# Mutating a minibinder against a Eubacteriales carrier domain-containing protein

The target is a carrier domain-containing protein from Eubacteriales.

Target sequence: MEKEQIVTKLTEVIHDVLPELDEVDMHANMVNEYGVNSVSLIRLLVAAESKFDISFTDYELALSDYDSFSDIAAVIAEKLA

Starting binder sequence: DRRRRNEAEERAARERYAKLARDLKTVLKRAMDNGDDEELEEELENALEDFLREEAAAERARRQ

In silico complex, binder last:
Amino acid sequence: MEKEQIVTKLTEVIHDVLPELDEVDMHANMVNEYGVNSVSLIRLLVAAESKFDISFTDYELALSDYDSFSDIAAVIAEKLA
Amino acid sequence: DRRRRNEAEERAARERYAKLARDLKTVLKRAMDNGDDEELEEELENALEDFLREEAAAERARRQ
Repeated sequence: MEKEQIVTKLTEVIHDVLPELDEVDMHANMVNEYGVNSVSLIRLLVAAESKFDISFTDYELALSDYDSFSDIAAVIAEKLA
Repeated sequence: DRRRRNEAEERAARERYAKLARDLKTVLKRAMDNGDDEELEEELENALEDFLREEAAAERARRQ
């Protein structure tokens, strides 16, 4: 799956989980710009598992390991590679 | 010594966080698949409570 396709599908997931967000800058800091917290991150990752048919490890669930949504897309890309 | 003890405490806290995050993820995934299950909703509430308690403790420790 191409990186651009991954970003597109992840954007759909973001809007499903966080419908209050309008336009999302995938490179912006999620916590500072969009108020993402640890619970909403896990909700997002769970939705991404279903959308992409992948699985995140225990050590990939920590908000402190991500800066932006594009960091999540990179992890998804690694799992699909 | 103090450095070794601090590193061990940080490792233990990271492991507790990872376990609770995994537990929360597991219950959330099941709840999304089974939307009206009262037992799953109770499990979700408990997992969320445990996760948030651990996160609050970690935040308190960082402020010390």

All structures and binding effects here are model predictions, and experiments might show something different.

## Mutant 1: K25R

Lys25, in the binder's first helix, lies against target Ile42, Val46, Glu49 and Leu61, forming a salt bridge with Glu49 and a hydrogen bond to the Phe56 backbone. According to the prediction, K25R makes the binder worse at holding the target.

Arginine keeps both polar links and adds a salt bridge to target Asp58, but no longer packs against Ile42 or Glu49. Its broad, flat tip may fit less neatly than lysine's. The starting design remains the current lead.

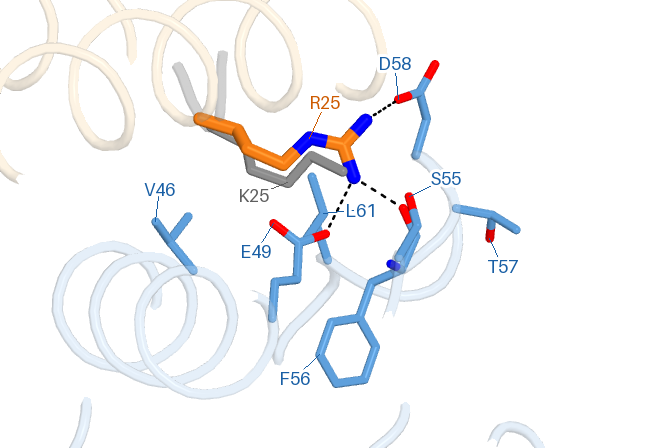
K25R near target Val46, Glu49, Phe56, Asp58 and Leu61, with the old side chain gray, the new one orange and target residues blue. Dashes in these pictures mark polar contacts in a single prediction; the description keeps to bonds found in a majority of the models.

## Mutant 2: A18L, R22K, K29R, F51L

In the binder's first helix, Ala18 touches target Asp58 and Tyr59, Arg22 pairs with Asp58, and Lys29 pairs with Glu49 beside Val46. Phe51, in its second helix, covers target Ser38, Val39 and Ile42. Given these four mutations, the binder is predicted to bind the target better.

Both salt bridges survive. Leu18 shifts to target Ala62, and Leu51 keeps Ser38 and Val39. Binder Leu24 gains contact with target Val39, and binder Tyr17 hydrogen-bonds to the target's Leu63 backbone. The helices may settle more snugly, though no single mutation can be credited. This mutant becomes the current lead.

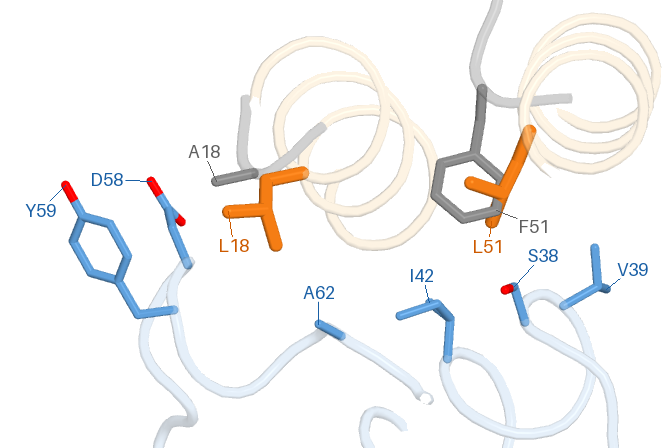
F51L and A18L with target Ser38, Val39, Ile42, Asp58, Tyr59 and Ala62.

## Mutant 3: L44D

Leu44, in the binder's second helix, has no lasting contact with the target. The L44D mutant's predicted binding is weaker than that of the current lead.

Aspartate makes no steady contact either, so the interface does not explain the loss. Leucine may support the binder's own fold, which a charged, poor helix former could unsettle. Leu44 stays.

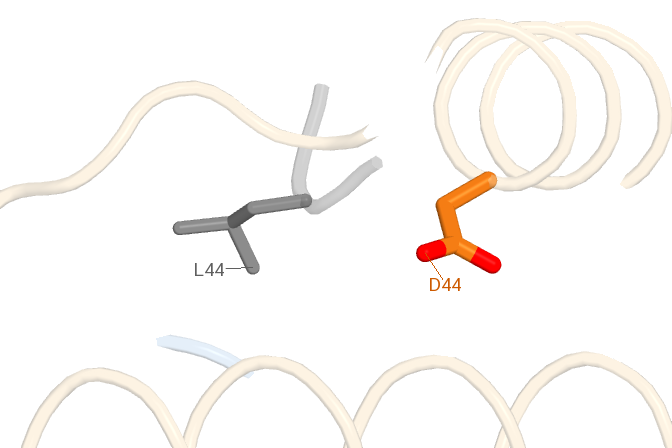
L44D, with the old binder laid onto the new pose and no target residue near enough to draw.

## Mutant 4: R14E, L24I

Binder Arg14 forms a salt bridge with target Asp65, while binder Leu24 rests on target Val39 and Ile42. Predicted binding after R14E and L24I is much weaker.

No reliable bound arrangement emerges, so new contacts cannot be read. Glutamate would probably repel Asp65, and isoleucine branches close to the backbone, which could spoil the hydrophobic fit. Either may be responsible, and both are dropped.

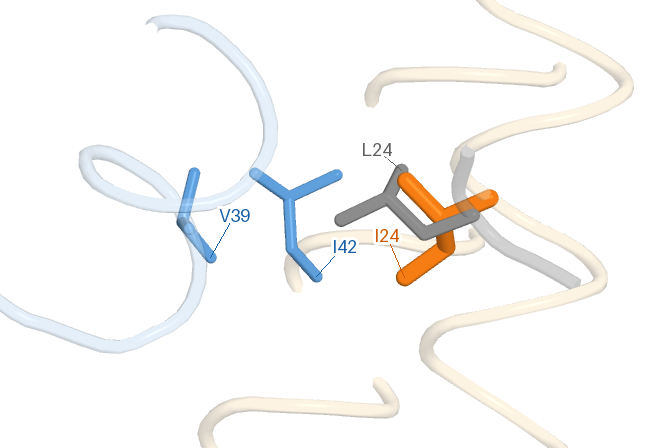
L24I beside target Val39 and Ile42.

## Mutant 5: K22Q, L28I, L48V, E55D

Binder Lys22 pairs with target Asp58, Leu28 touches the target's Arg43 and Val46, Leu48 touches its Val39, and Glu55 hydrogen-bonds to its Ser38. For these four mutations, the computed verdict is binding about unchanged from the current lead.

Gln22 gives up the salt bridge but lies against target Asp58 and Leu61. Ile28 and Val48 keep their predecessors' partners, and Asp55 keeps the hydrogen bonds. These positions seem tolerant, although gains and losses could be cancelling. None of the four is kept.

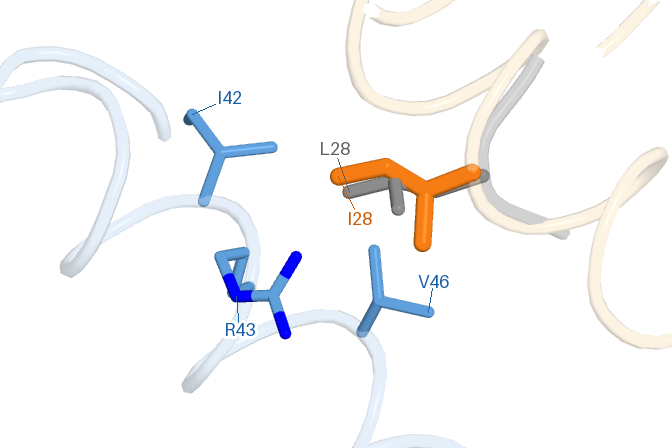
L28I among target Ile42, Arg43 and Val46.

## Mutant 6: Y17I, L18F, R29Y, E55S

Binder Tyr17 touches target Ser38 and Ala62 and hydrogen-bonds to Ser38 and the Leu63 backbone. Binder Leu18 meets target Ala62, Arg29 pairs with the target's Glu49, and Glu55 bonds to its Ser38. The prediction is that these mutations leave the binder far worse at holding the target.

The complex cannot be placed with confidence. Isoleucine lacks tyrosine's hydroxyl, Tyr29 cannot form a salt bridge, and Ser55 has little reach, so several polar anchors may go at once. The current lead stands.

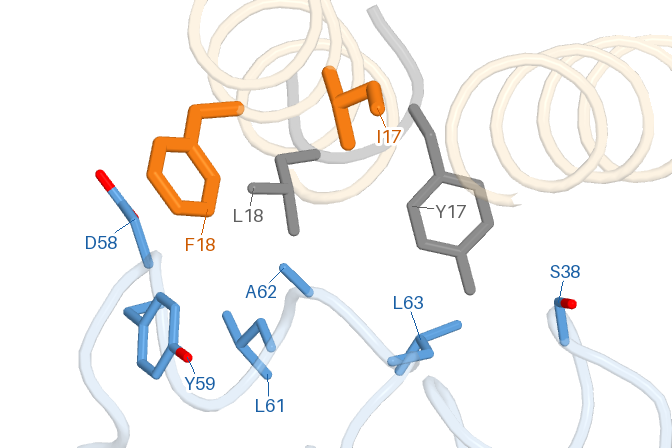
Y17I and L18F near target Ser38, Tyr59, Leu61, Ala62 and Leu63.

## Mutant 7: L48S

Leu48, in the binder's second helix, sits against target Val39. With L48S, the binder is expected to bind the target better.

Serine still touches Val39, and no new contact accounts for the gain. A small side chain may leave more room for the target, although the intermediate-sized valine gave no net gain among the mutations of mutant 5. L48S joins the current lead.

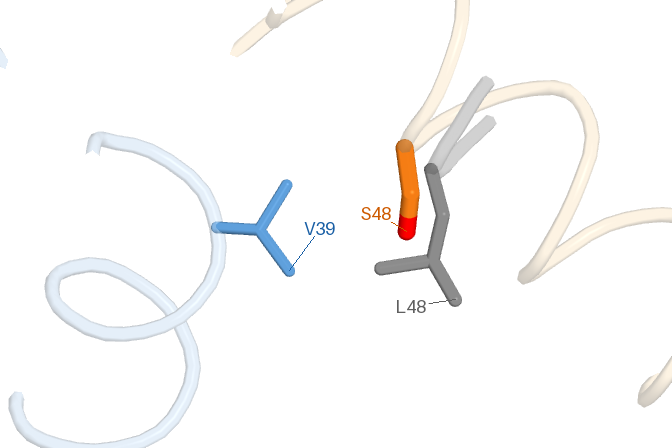
L48S next to target Val39.

## Mutant 8: L24K, K25L

Binder Leu24 covers target Val39 and Ile42. Its neighbor Lys25 lies along target Val46 and Leu61 and bonds to Glu49 and the Phe56 backbone. This double mutant's modelled binding is far weaker than that of the current lead.

No dependable pose is found. The swap would put a charge on a hydrophobic patch and remove the amine that serves two polar partners. Both changes look costly, but their shares are unknown, and neither is kept.

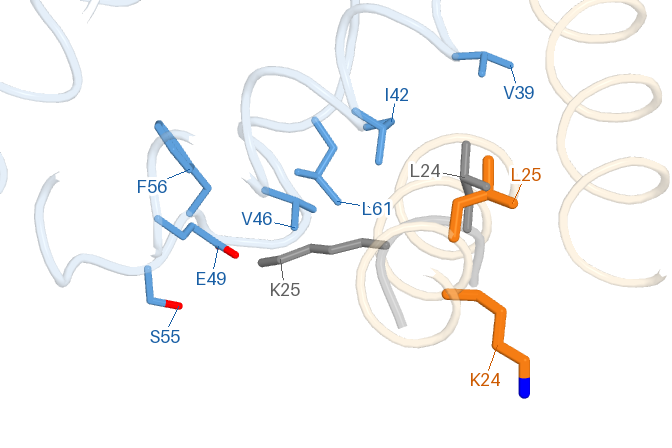
L24K and K25L, with the mutant laid onto the earlier design's pose, near target Val39, Ile42, Val46, Glu49, Phe56 and Leu61.

## Mutant 9: K25R, R29K

Binder Lys25 and Arg29 both touch target Val46 and form salt bridges with Glu49, and Lys25 also reaches Leu61 and the Phe56 backbone. Computed binding after K25R and R29K is about the same.

Both salt bridges persist. Arg25 loses Val46 and hydrogen-bonds to target Ser55 in place of Phe56. Since K25R alone was unfavorable in the starting design, its cost apparently depends on its surroundings. The current lead is unchanged.

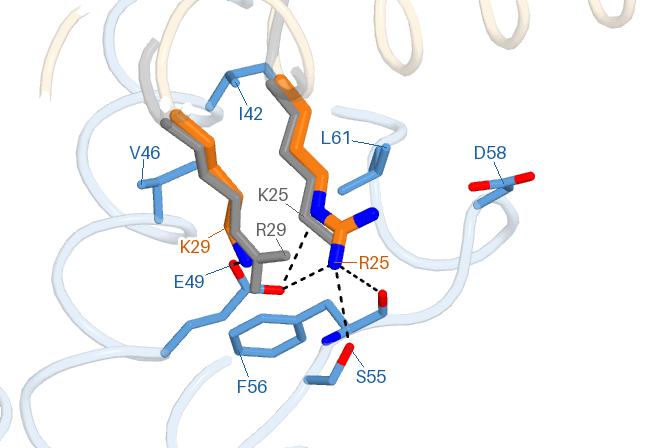
K25R and R29K with target Val46, Glu49, Ser55, Phe56 and Leu61.

## Mutant 10: L18F, A21L

Binder Leu18 contacts target Tyr59 and Ala62, and binder Ala21 faces target Leu61. The predicted result of L18F and A21L is weakened binding relative to the current lead.

Phe18 keeps the same partners, and Leu21 adds target Ile42 and Ala62. However, binder Arg14 loses its salt bridge to target Asp65, and binder Tyr17 loses contact with target Ser38. The extra bulk may prop the helix away from those anchors. Both mutations are discarded.

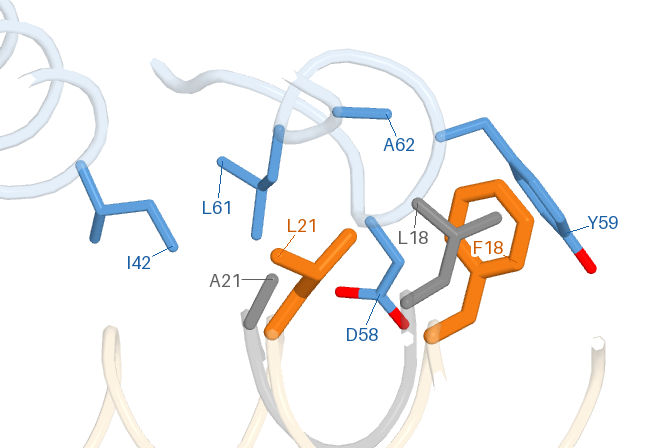
L18F and A21L against target Ile42, Tyr59, Leu61 and Ala62.

## Mutant 11: M32Q, E55N

Binder Met32 rests on target Val46, and binder Glu55 hydrogen-bonds to the side chain and backbone of target Ser38. According to the prediction, M32Q and E55N make the binder better at holding the target.

Gln32 only grazes target Val46 and Ser50, and Asn55 touches Ser38 without hydrogen bonds. Binder Tyr17 trades its bond to Ser38 for one to the target's Leu61 backbone, while binder Leu18 gains target Leu61 and Ala21 gains target Ile42. The benefit may come from this reseating, or from removing a negative charge near an acidic target. Both mutations enter the current lead.

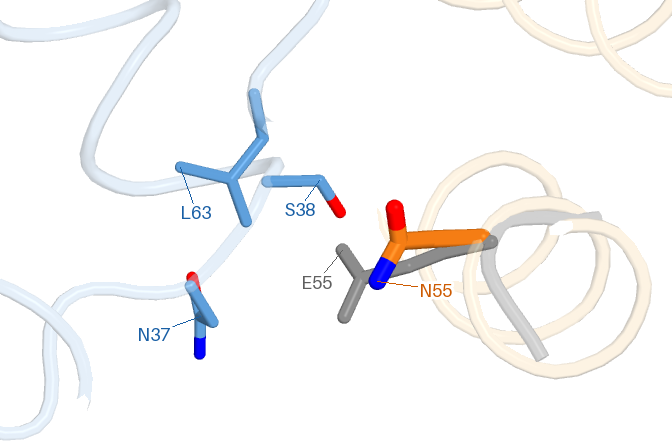
E55N near target Asn37, Ser38 and Leu63.

## Mutant 12: R14K, A58H

Binder Arg14 pairs with target Asp65, while Ala58, late in the binder's second helix, has no regular target partner. Given R14K and A58H, the binder is predicted to bind the target better.

Lys14 preserves the salt bridge, His58 brushes target Ser64, and binder Arg62 now packs against that serine too. The interface seems to extend a little at this end, though the two mutations' effects cannot be separated. This becomes the current lead.

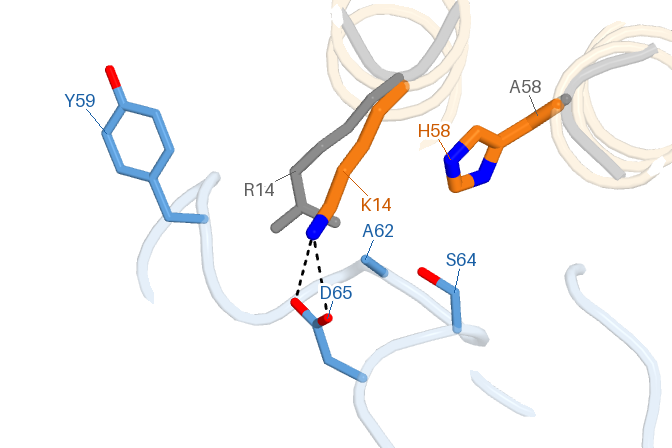
R14K and A58H with target Tyr59, Ala62, Ser64 and Asp65.

## Mutant 13: L44D, E54K

Neither Leu44 nor Glu54, both in the binder's second helix, stays in touch with the target. The mutant carrying L44D and E54K has far weaker predicted binding than the current lead.

It yields no trustworthy pose, and no direct target contact explains why. L44D was already unfavorable alone, so a disturbed binder fold is plausible, and E54K may add to the damage. Neither is retained.

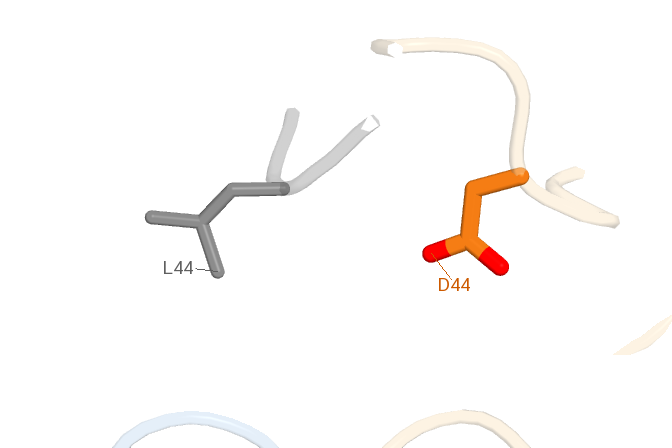
L44D, with the mutant laid onto the earlier design's pose and no target residue close enough to draw.

## Mutant 14: D36G, E41Q

Binder Asp36, in the loop between the helices, and Glu41, in the second helix, make no sustained target contact. Binding after D36G and E41Q is predicted to be about the same.

The replacements also stay clear of the target, suggesting that these two charges matter little to predicted binding. The current lead stays as it is.

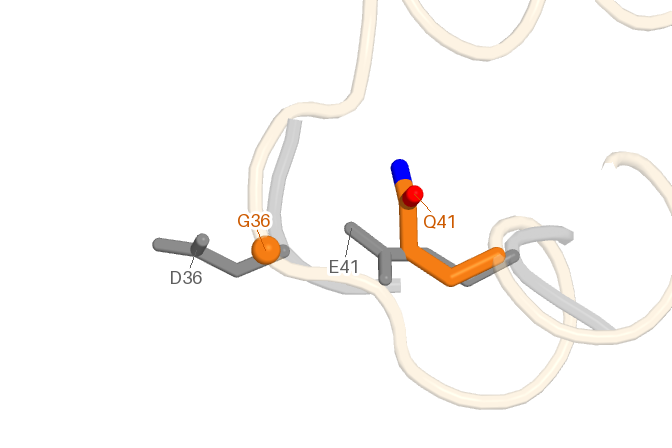
D36G and E41Q, with no target residue within drawing range.

## Mutant 15: Y17I, L18Y, K22R, E59Y

Binder Tyr17 touches target Ser38, Leu61 and Ala62 and hydrogen-bonds to the Leu61 and Leu63 backbones. Binder Leu18 lies on target Leu61 and Ala62, Lys22 pairs with the target's Asp58, and Glu59 skims its Ser64. For this set, the modelled verdict is binding greatly weakened relative to the current lead.

Ile17 retains only Ala62. Tyr18 gains a hydrogen bond to target Asp65, Arg22 keeps the salt bridge, and Tyr59 of the binder makes only glancing contacts. Binder Leu51 loses target Val39, and Arg62 loses target Ser64. Losing Tyr17's bonds is a likely cause and fits mutant 6, but both mutants also put an aromatic ring at position 18. All four mutations are dropped.

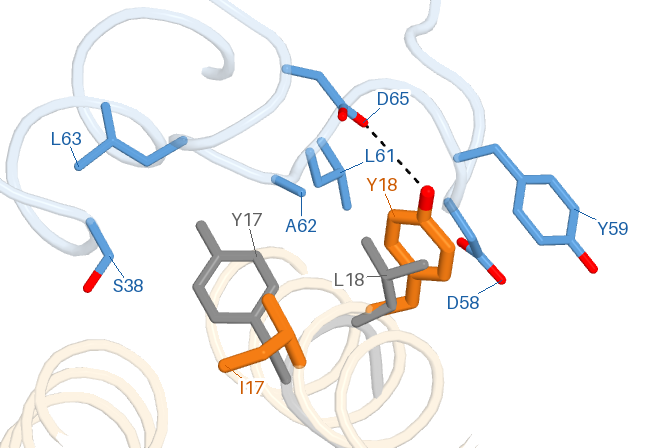
L18Y and Y17I with target Ser38, Tyr59, Leu61, Ala62, Leu63 and Asp65.

## Mutant 16: L51T, R62N

Binder Leu51 lies against target Ser38 and Val39, and binder Arg62 against target Ser64. The prediction is that L51T and R62N make the binder much worse at holding the target.

No convincing complex forms in the model. Both replacements are shorter and less suited to a helix, so the second helix may lose both reach and shape. The current lead is retained.

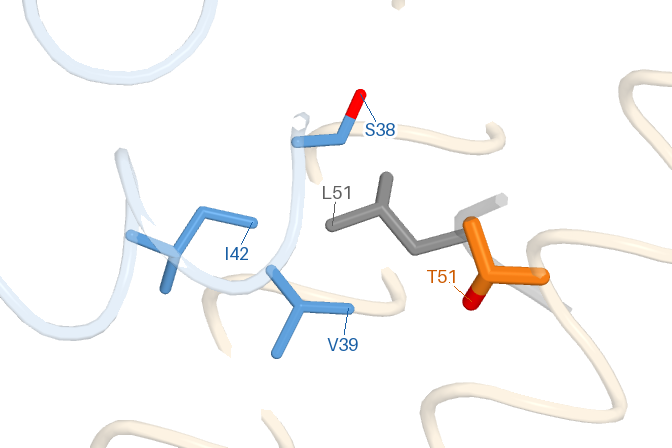
L51T near target Ser38, Val39 and Ile42.

## The best design

The best design is mutant 12, which carries R14K, A18L, R22K, K29R, M32Q, L48S, F51L, E55N and A58H. Its interface is modelled with confidence, and its predicted binding is far better than the starting design's.

Final binder sequence: DRRRRNEAEERAAKERYLKLAKDLKTVLRRAQDNGDDEELEEELENASEDLLRENAAHERARRQ

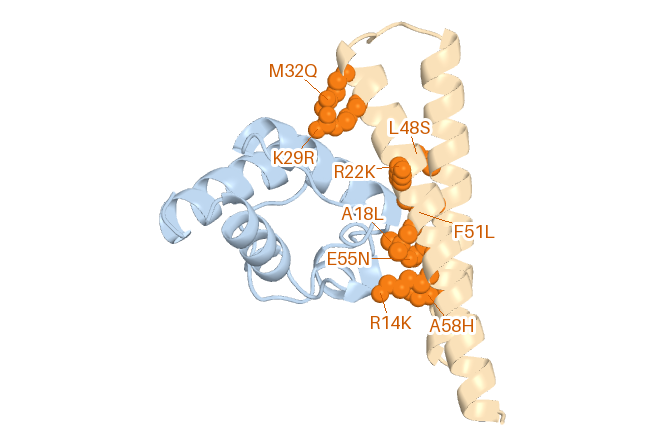
The whole final complex, with the target pale blue, the binder pale orange and side chains that differ from the start as orange spheres.

## What this target wants from a binder

The predictions favor positive side chains along the binder's first helix, facing the target's acids: Lys14 to Asp65, Lys22 to Asp58, and Lys25 and Arg29 to Glu49. The charge at 22 appears the most dispensable. Lysine is the safer choice at 25, where it also bonds to the target's Phe56 backbone. Tyrosine is favored at 17, hydrogen-bonding to the backbone of target Leu61 and Leu63.

Between these anchors, the predictions favor modest hydrophobic side chains. Binder Leu18, Ala21, Leu24 and Leu28 cover target Val39, Ile42, Val46, Leu61 and Ala62. From the binder's second helix, a small Ser48, Leu51, Leu52 and a neutral Asn55 meet target Asn37 to Val39, while Arg62 reaches Ser64.

The predictions disfavor aspartate at binder position 44, even though it lies off the interface. On the evidence of combined mutations only, they also disfavor an acid at 14, loss of Tyr17, extra bulk at 18 and 21, swapping Leu24 and Lys25, and shortening the side chains at 51 and 62 to threonine and asparagine.